Tuning a nanobody against a DUF59 domain-containing protein

The surface this nanobody covers is mostly small, nonpolar side chains: an alanine-rich helix, the loop after it, which carries an aspartate and an arginine, and a neighbouring stretch rich in valine. It belongs to a DUF59 domain-containing protein from a Geodermatophilaceae bacterium. The structures and binding effects here are all computed, and it would take experiments to confirm them.

Target sequence: MTKPATLDEARNAKPALLAALAGDARVNGVGLGYDPAAGYLLKVNVTVPEAADVVPAVVAGVPVRTEVVGTIRPQ

Starting nanobody: QVQLVESGGGLVQAGASLRLSCAASGSLSDIRIAYMGWYRQAPGKQRELVAAIYARGDSTNYADSVKGRFTISRDRAKNMVYLQMNSLKPEDTAVYYCNFLYMRGRALLESWGQGTQVTVSS

Here is the predicted structure of the unmutated complex.
Amino acid sequence: MTKPATLDEARNAKPALLAALAGDARVNGVGLGYDPAAGYLLKVNVTVPEAADVVPAVVAGVPVRTEVVGTIRPQ
Amino acid sequence: QVQLVESGGGLVQAGASLRLSCAASGSLSDIRIAYMGWYRQAPGKQRELVAAIYARGDSTNYADSVKGRFTISRDRAKNMVYLQMNSLKPEDTAVYYCNFLYMRGRALLESWGQGTQVTVSS
Repeated sequence: MTKPATLDEARNAKPALLAALAGDARVNGVGLGYDPAAGYLLKVNVTVPEAADVVPAVVAGVPVRTEVVGTIRPQ
Repeated sequence: QVQLVESGGGLVQAGASLRLSCAASGSLSDIRIAYMGWYRQAPGKQRELVAAIYARGDSTNYADSVKGRFTISRDRAKNMVYLQMNSLKPEDTAVYYCNFLYMRGRALLESWGQGTQVTVSS
């Protein structure tokens, strides 16, 4: 049985996801998200579709969604 | 899944050295380690990162308060991580915890040890 993730669960899972993705230049950012069916979740913004392959699908029971975004912030 | 056990803590005088070890055991055959870190928690304080090794590129990161004094290292074959602590100060007194992040399939999983006490007297 899958329970929706809570805000605290997602917030507590974020550091682990950041640590696992550290050093990959294709990863633009990690944020919190929400979906009515899944509850709170983590969003990973990547610069190319291929980077999605290295992003976990779940961390500590919290779903992870990957979105491909362009590089829109100054370096 | 993965069990972690820290060792090497103790009571020492300021200026001394200690080496902490963290041994991983359990279901290790189908994992890929992504991160190994040492954290510490002093009484009344939040747990803080001390040192980390990121599996991608074997890069390291250290808390500013320990740079130049502490060194994190690992043994890939034995799934061990170490923290060499030199020039210890009373401010380093804390329970030290080992943390692994690892992939099994598409899941990122996390294990923590139970901690080892380090006490540094003046």

Numbering runs sequentially along each chain, without an antibody scheme. In the binder's CDR1, A34 and Y35 rest on target A20 and A19, respectively. In CDR2, Y54 covers target A19 and A22, and R56 forms a salt bridge with target D24. In CDR3, L101 meets target A16, M103 meets target P56, and R106 and L108 hydrogen bond to the backbone of the valine-rich stretch. All mutations are in the binder, and each variant is built on and compared with the running best, initially this design.

Y54M, L101A and L108V together come out far behind in the prediction. In the starting design, these residues cover target A19 and A22 (Y54), A16 (L101), and A16, A20, P56 and V59 (L108). The variant cannot be placed reliably on the target. Shrinking all three plausibly removes too much packing, though the blame can't be divided among them.

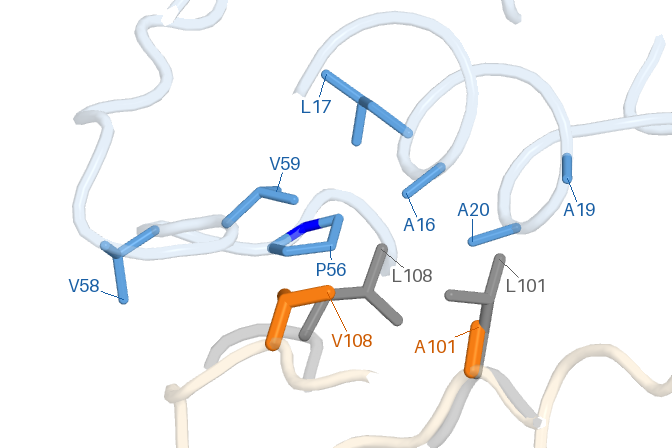
L108V and L101A overlaid on the earlier design's pose near target A16, A20, P56 and V59, with old side chains gray, new ones orange and target residues blue. Throughout, dashed lines are the polar contacts of just the one model drawn; the text follows the consensus of the predictions, so the two can differ.

A107I comes out ahead in the prediction. The alanine only grazes target V58, while isoleucine packs against it. A larger branched side chain probably helps by burying more of that valine's nonpolar surface. A107I is carried forward into the running best.

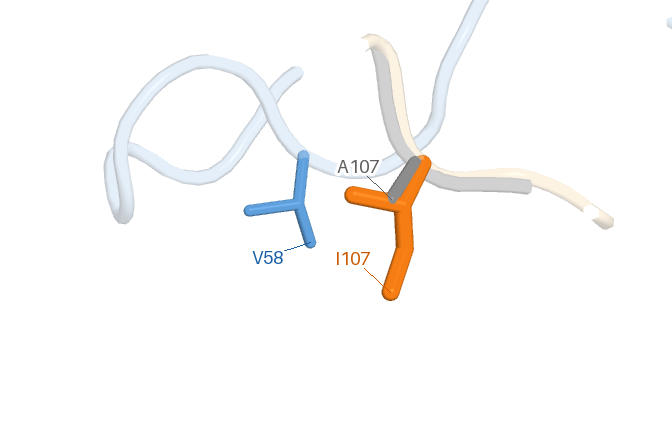
A107I beside target V58.

With R106L, predicted affinity is much lower. Leucine keeps the packing on target A57 and the backbone-to-backbone hydrogen bonds with target A57 and V58. What disappears is the hydrogen bond to the backbone of target V55. An arginine side chain can donate such a bond and a leucine side chain cannot, which is the likely cost.

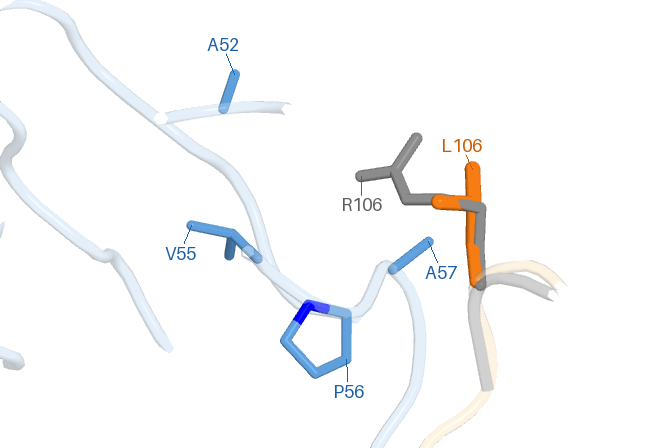
R106L with target A52, V55, P56 and A57.

Y35W puts the design far behind in the prediction. The tyrosine lies against target A19 on the helix, and with tryptophan there is no dependable model of the complex. Both are aromatic, but the wider double ring may not fit the same space.

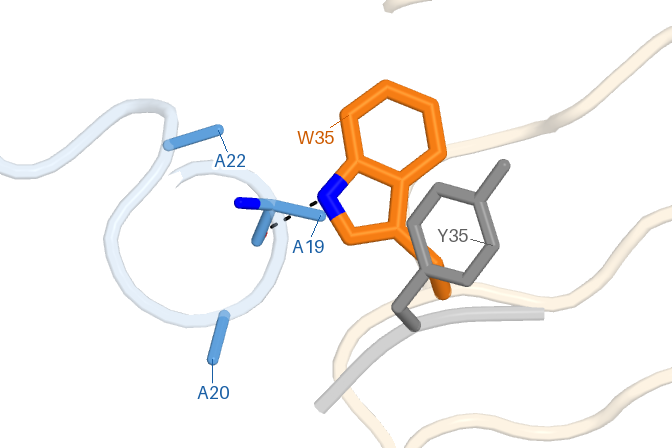
Y35W near target A19, A20 and A22.

Combining Y54L, A55R and R56I gives higher predicted affinity. Binder L54 keeps the contact with target A22 but gives up target A19. Position 55, previously without a lasting contact, now makes the salt bridge to target D24 and packs against target V54. Binder I56 still covers target G23 and D24, as the old arginine did.

In effect, the positive charge moves over by one residue, and it remains close to the like charge of target R26. Keeping the salt bridge while reaching target V54 may explain the gain, but this variant alone can't assign credit. All three mutations join A107I in the running best.

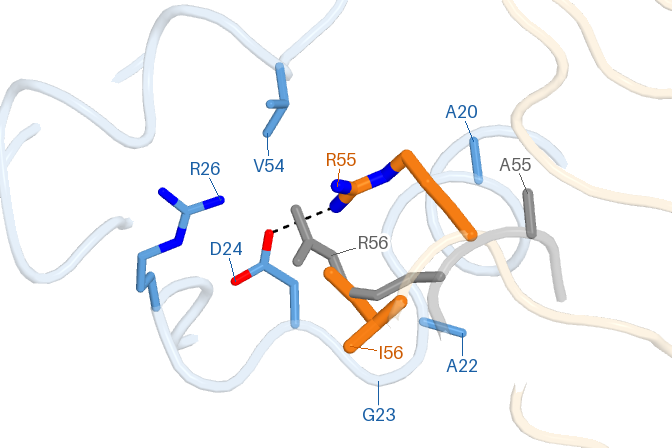
R56I and A55R among target G23, D24, R26 and V54.

The variant with R55P, M103R and I107A falls far behind in the prediction. No trustworthy pose emerges, so only the old contacts offer clues. Proline cannot keep the salt bridge to target D24, arginine brings a charge to where methionine lay on target P56, and alanine shortens a side chain that, in the present running best, only brushes target V58. Any of these could contribute.

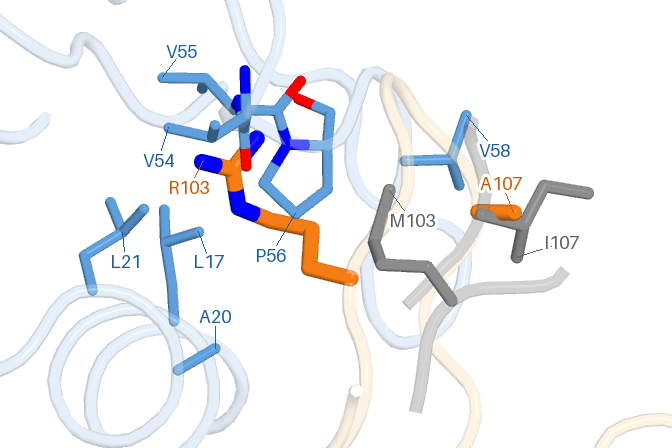
M103R and I107A laid onto the earlier design's pose, with target V54, V55, P56 and V58.

R106A lowers predicted affinity sharply. The arginine lies on target A57 and hydrogen bonds to the backbone of target V55, whereas the alanine variant has no well-defined placement. Taken with R106L, this suggests that the position needs arginine's reach and polar tip, which neither a small nor a larger nonpolar side chain supplies.

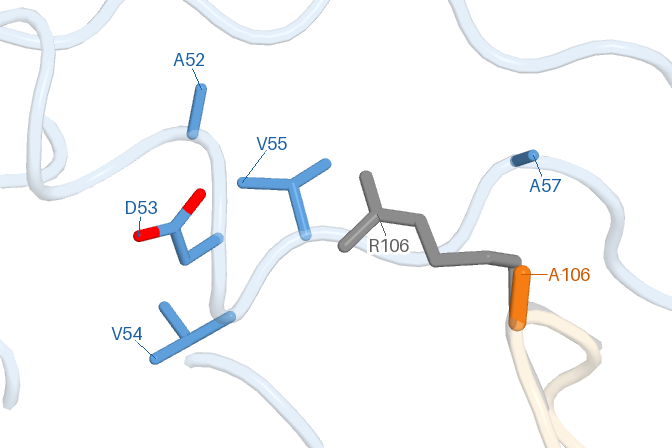
R106A superimposed on the earlier design's pose near target A52, D53, V55 and A57.

For R55G, predicted affinity is lower. Glycine makes no persistent contact, so the salt bridge to target D24 and the packing on target V54 both go, along with the close approach to target R26. This single mutation supports the idea that binder R55 earns more from its contacts than it pays in repulsion, although glycine's flexibility could also matter.

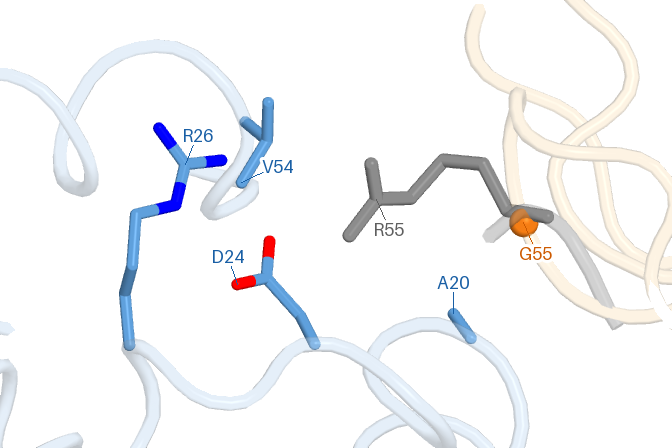
R55G with target D24, R26 and V54.

Y35R comes out a long way behind in the prediction. Arginine hardly meets target A19, where the tyrosine was packed. The effect also spreads to CDR2, as binder R55 loses its salt bridge to target D24, its packing on target V54 and its proximity to target R26. Tyrosine may therefore help seat the binder so that CDR2 can engage.

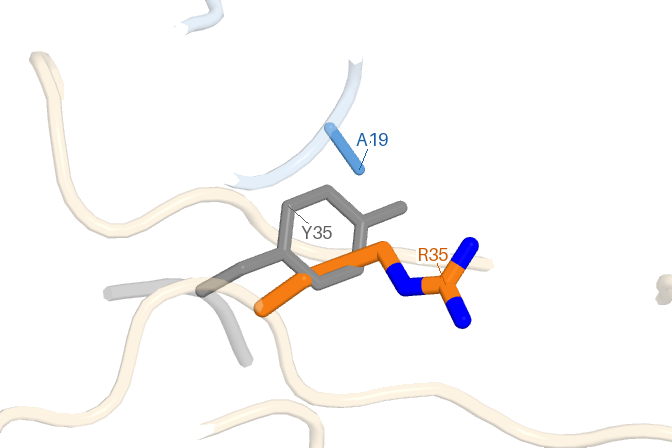
Y35R beside target A19.

With I107D, the design comes out behind in the prediction. Both side chains make only glancing contact with target V58, so the contacts don't explain the difference. One possibility is that a carboxylate is less well hydrated at this nonpolar edge and gains no partner in return.

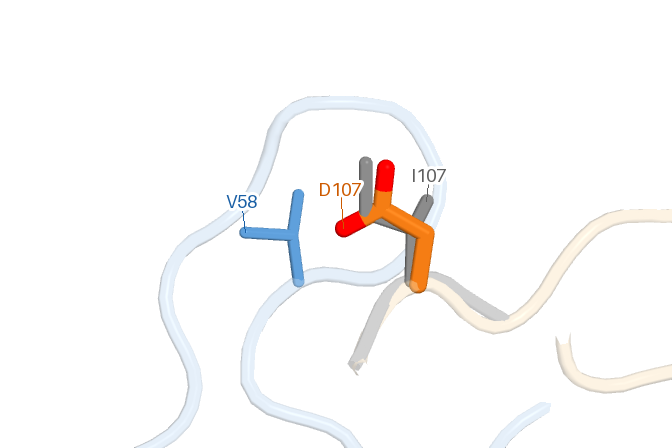
I107D beside target V58.

R55A, I56R and I107L together give much lower predicted affinity. Binder A55 loses the contacts with target D24 and V54. The arginine restored at 56 touches target D24 but does not recover the salt bridge it made in the starting design. Binder L107 does pack against target V58, so the missing salt bridge is the likeliest cause, though it isn't isolated here.

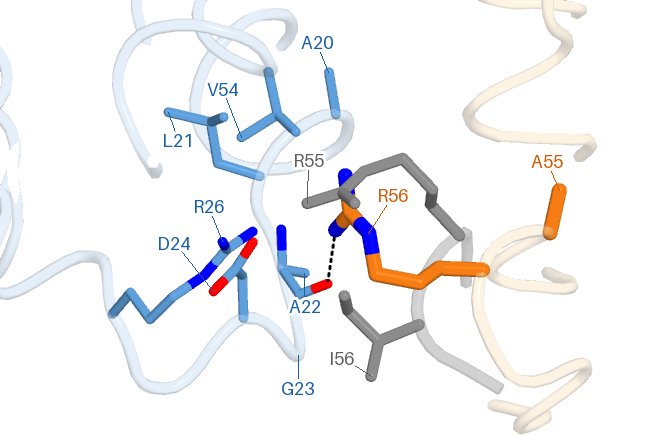
I56R and R55A around target G23, D24, R26 and V54.

L54S leaves predicted affinity lower. Leucine sits against target A22, which serine scarcely reaches, and the neighbouring binder R55 also comes away from target V54. A larger nonpolar side chain here appears both to cover the alanine and to help position the arginine next door.

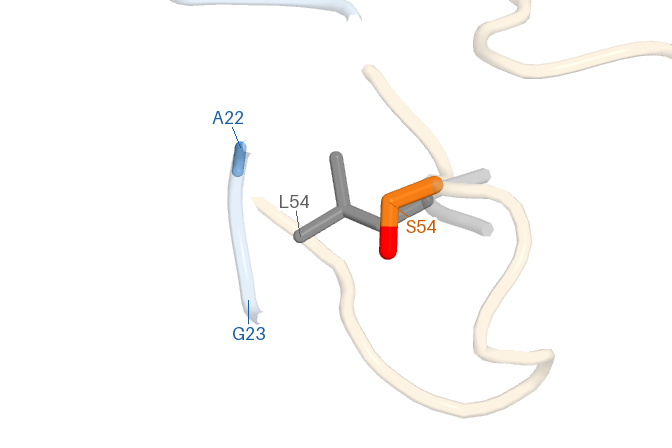
L54S with target A22 and G23.

Making I56L, I107F and L108I at once sends the design far behind in the prediction. In the running best, binder I56 covers target G23 and D24, I107 skims target V58, and L108 nestles among target A16, A20, P56 and V59. The variant has no reliable pose to compare. All three positions stay hydrophobic, which suggests that shape matters at one or more of them.

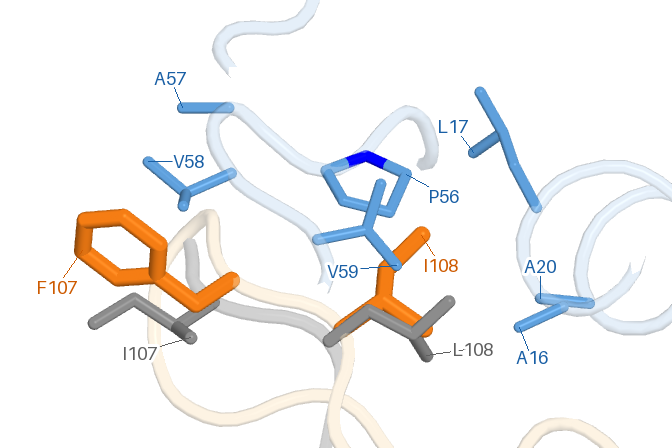
L108I and I107F overlaid on the earlier design's pose, with target A16, A20, P56, V58 and V59.

With R55A, I56R and I107P, predicted affinity is far lower. The arginine that paired with target D24 is again removed, and no convincing complex is found. The same CDR2 pair still gave a pose alongside I107L, so proline may add a problem of its own. It constrains the backbone between binder R106 and L108, both of which hydrogen bond to the target's main chain.

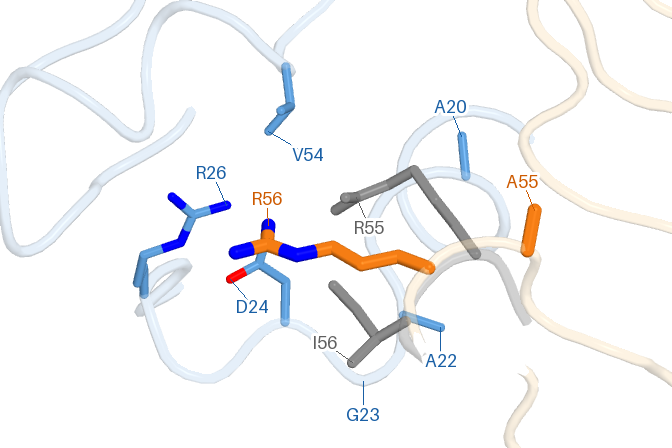
I56R and R55A laid onto the earlier design's pose near target G23, D24, R26 and V54.

L54S, R55P and I107A as a set land far behind in the prediction. They replace the residues that cover target A22, pair with target D24 and graze target V58, and the resulting placement is too uncertain to read. L54S and the loss of binder R55 have each been unfavorable alone, so their costs may be adding up.

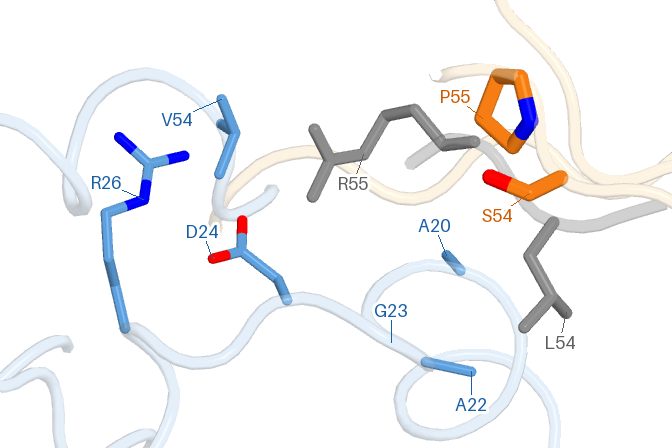
R55P and L54S superimposed on the earlier design's pose, with target A22, D24, R26 and V54.

L108F brings a large drop in predicted affinity. Leucine spans the two sides of the site, touching target A16 and A20 on the helix and target P56 and V59 opposite, while its backbone bonds to target V58. The phenylalanine variant yields no credible pose. Its rigid ring may be too large for that space.

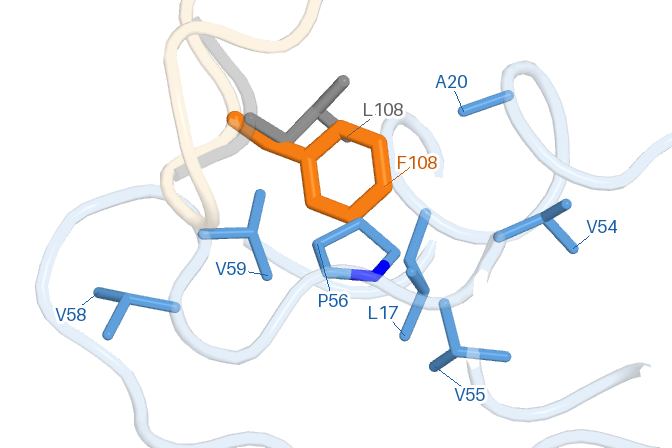
L108F overlaid on the earlier design's pose among target L17, A20, P56, V58 and V59.

The combination of M103I, R106V and I107Y comes out far behind in the prediction. Binder I103 leaves target P56 and only brushes target V54. Binder V106 keeps the main-chain pairing but loses the hydrogen bond to target V55, as leucine did. New packing of binder Y107 on target V58 and binder L108 on target L17 apparently can't make up for those losses.

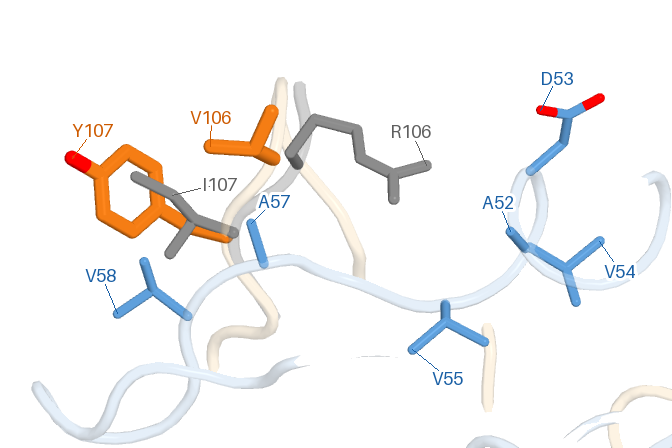
R106V and I107Y with target V54, V55, A57 and V58.

For L54R, I107V and L108I together, predicted affinity is much lower. The old side chains met target A22, the edge of target V58 and the space between target A20 and P56, and the new ones can't be placed with confidence. A charge beside target A22 or altered branching at binder position 108 could be responsible, but neither is tested alone.

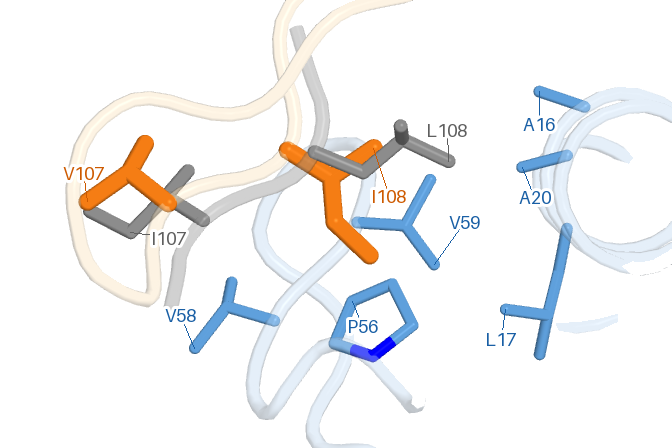
L108I and I107V laid onto the earlier design's pose near target A16, A20, P56, V58 and V59.

The best design overall carries Y54L, A55R, R56I and A107I. It comes out far ahead of the starting nanobody in the prediction, and its interface is modelled with confidence.

Final nanobody: QVQLVESGGGLVQAGASLRLSCAASGSLSDIRIAYMGWYRQAPGKQRELVAAILRIGDSTNYADSVKGRFTISRDRAKNMVYLQMNSLKPEDTAVYYCNFLYMRGRILLESWGQGTQVTVSS

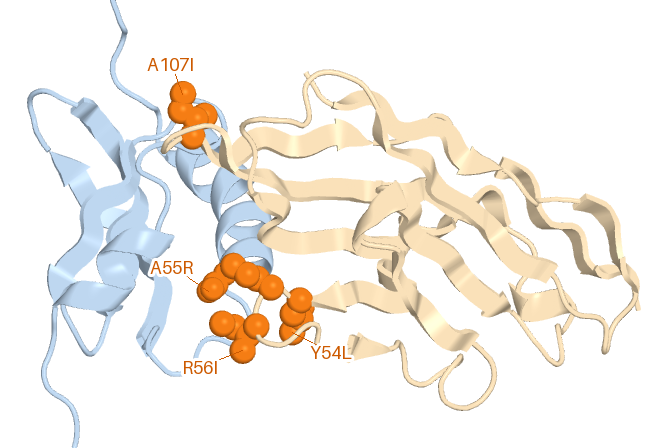
The whole final complex, with the target pale blue, the binder pale orange and the side chains that differ from the start as orange spheres.

Against this target, the predictions favor a CDR3 that pairs with the backbone at target A57 and V58. Binder position 106 does best as arginine, which adds a hydrogen bond to target V55, and 108 as leucine, which fits between the helix and the valine-rich stretch. Isoleucine is preferred to alanine or aspartate at 107, even though its contact is light in the final model. Binder A34, Y35, L101 and M103 complete the nonpolar cover over the helix and target P56. Of those four, only Y35 is tested alone, and it is strongly preferred to tryptophan or arginine.

In CDR2, the predictions favor an arginine that forms a salt bridge with target D24, best placed at binder position 55 between a leucine at 54 and an isoleucine at 56. They argue against removing that salt bridge, shrinking 54 to serine, making 106 nonpolar, putting a charge at 35 or 107, or enlarging the side chain at 35 or 108. Proline at 55 or 107 and beta-branched residues at 108 also look risky, though that evidence comes only from combined mutations.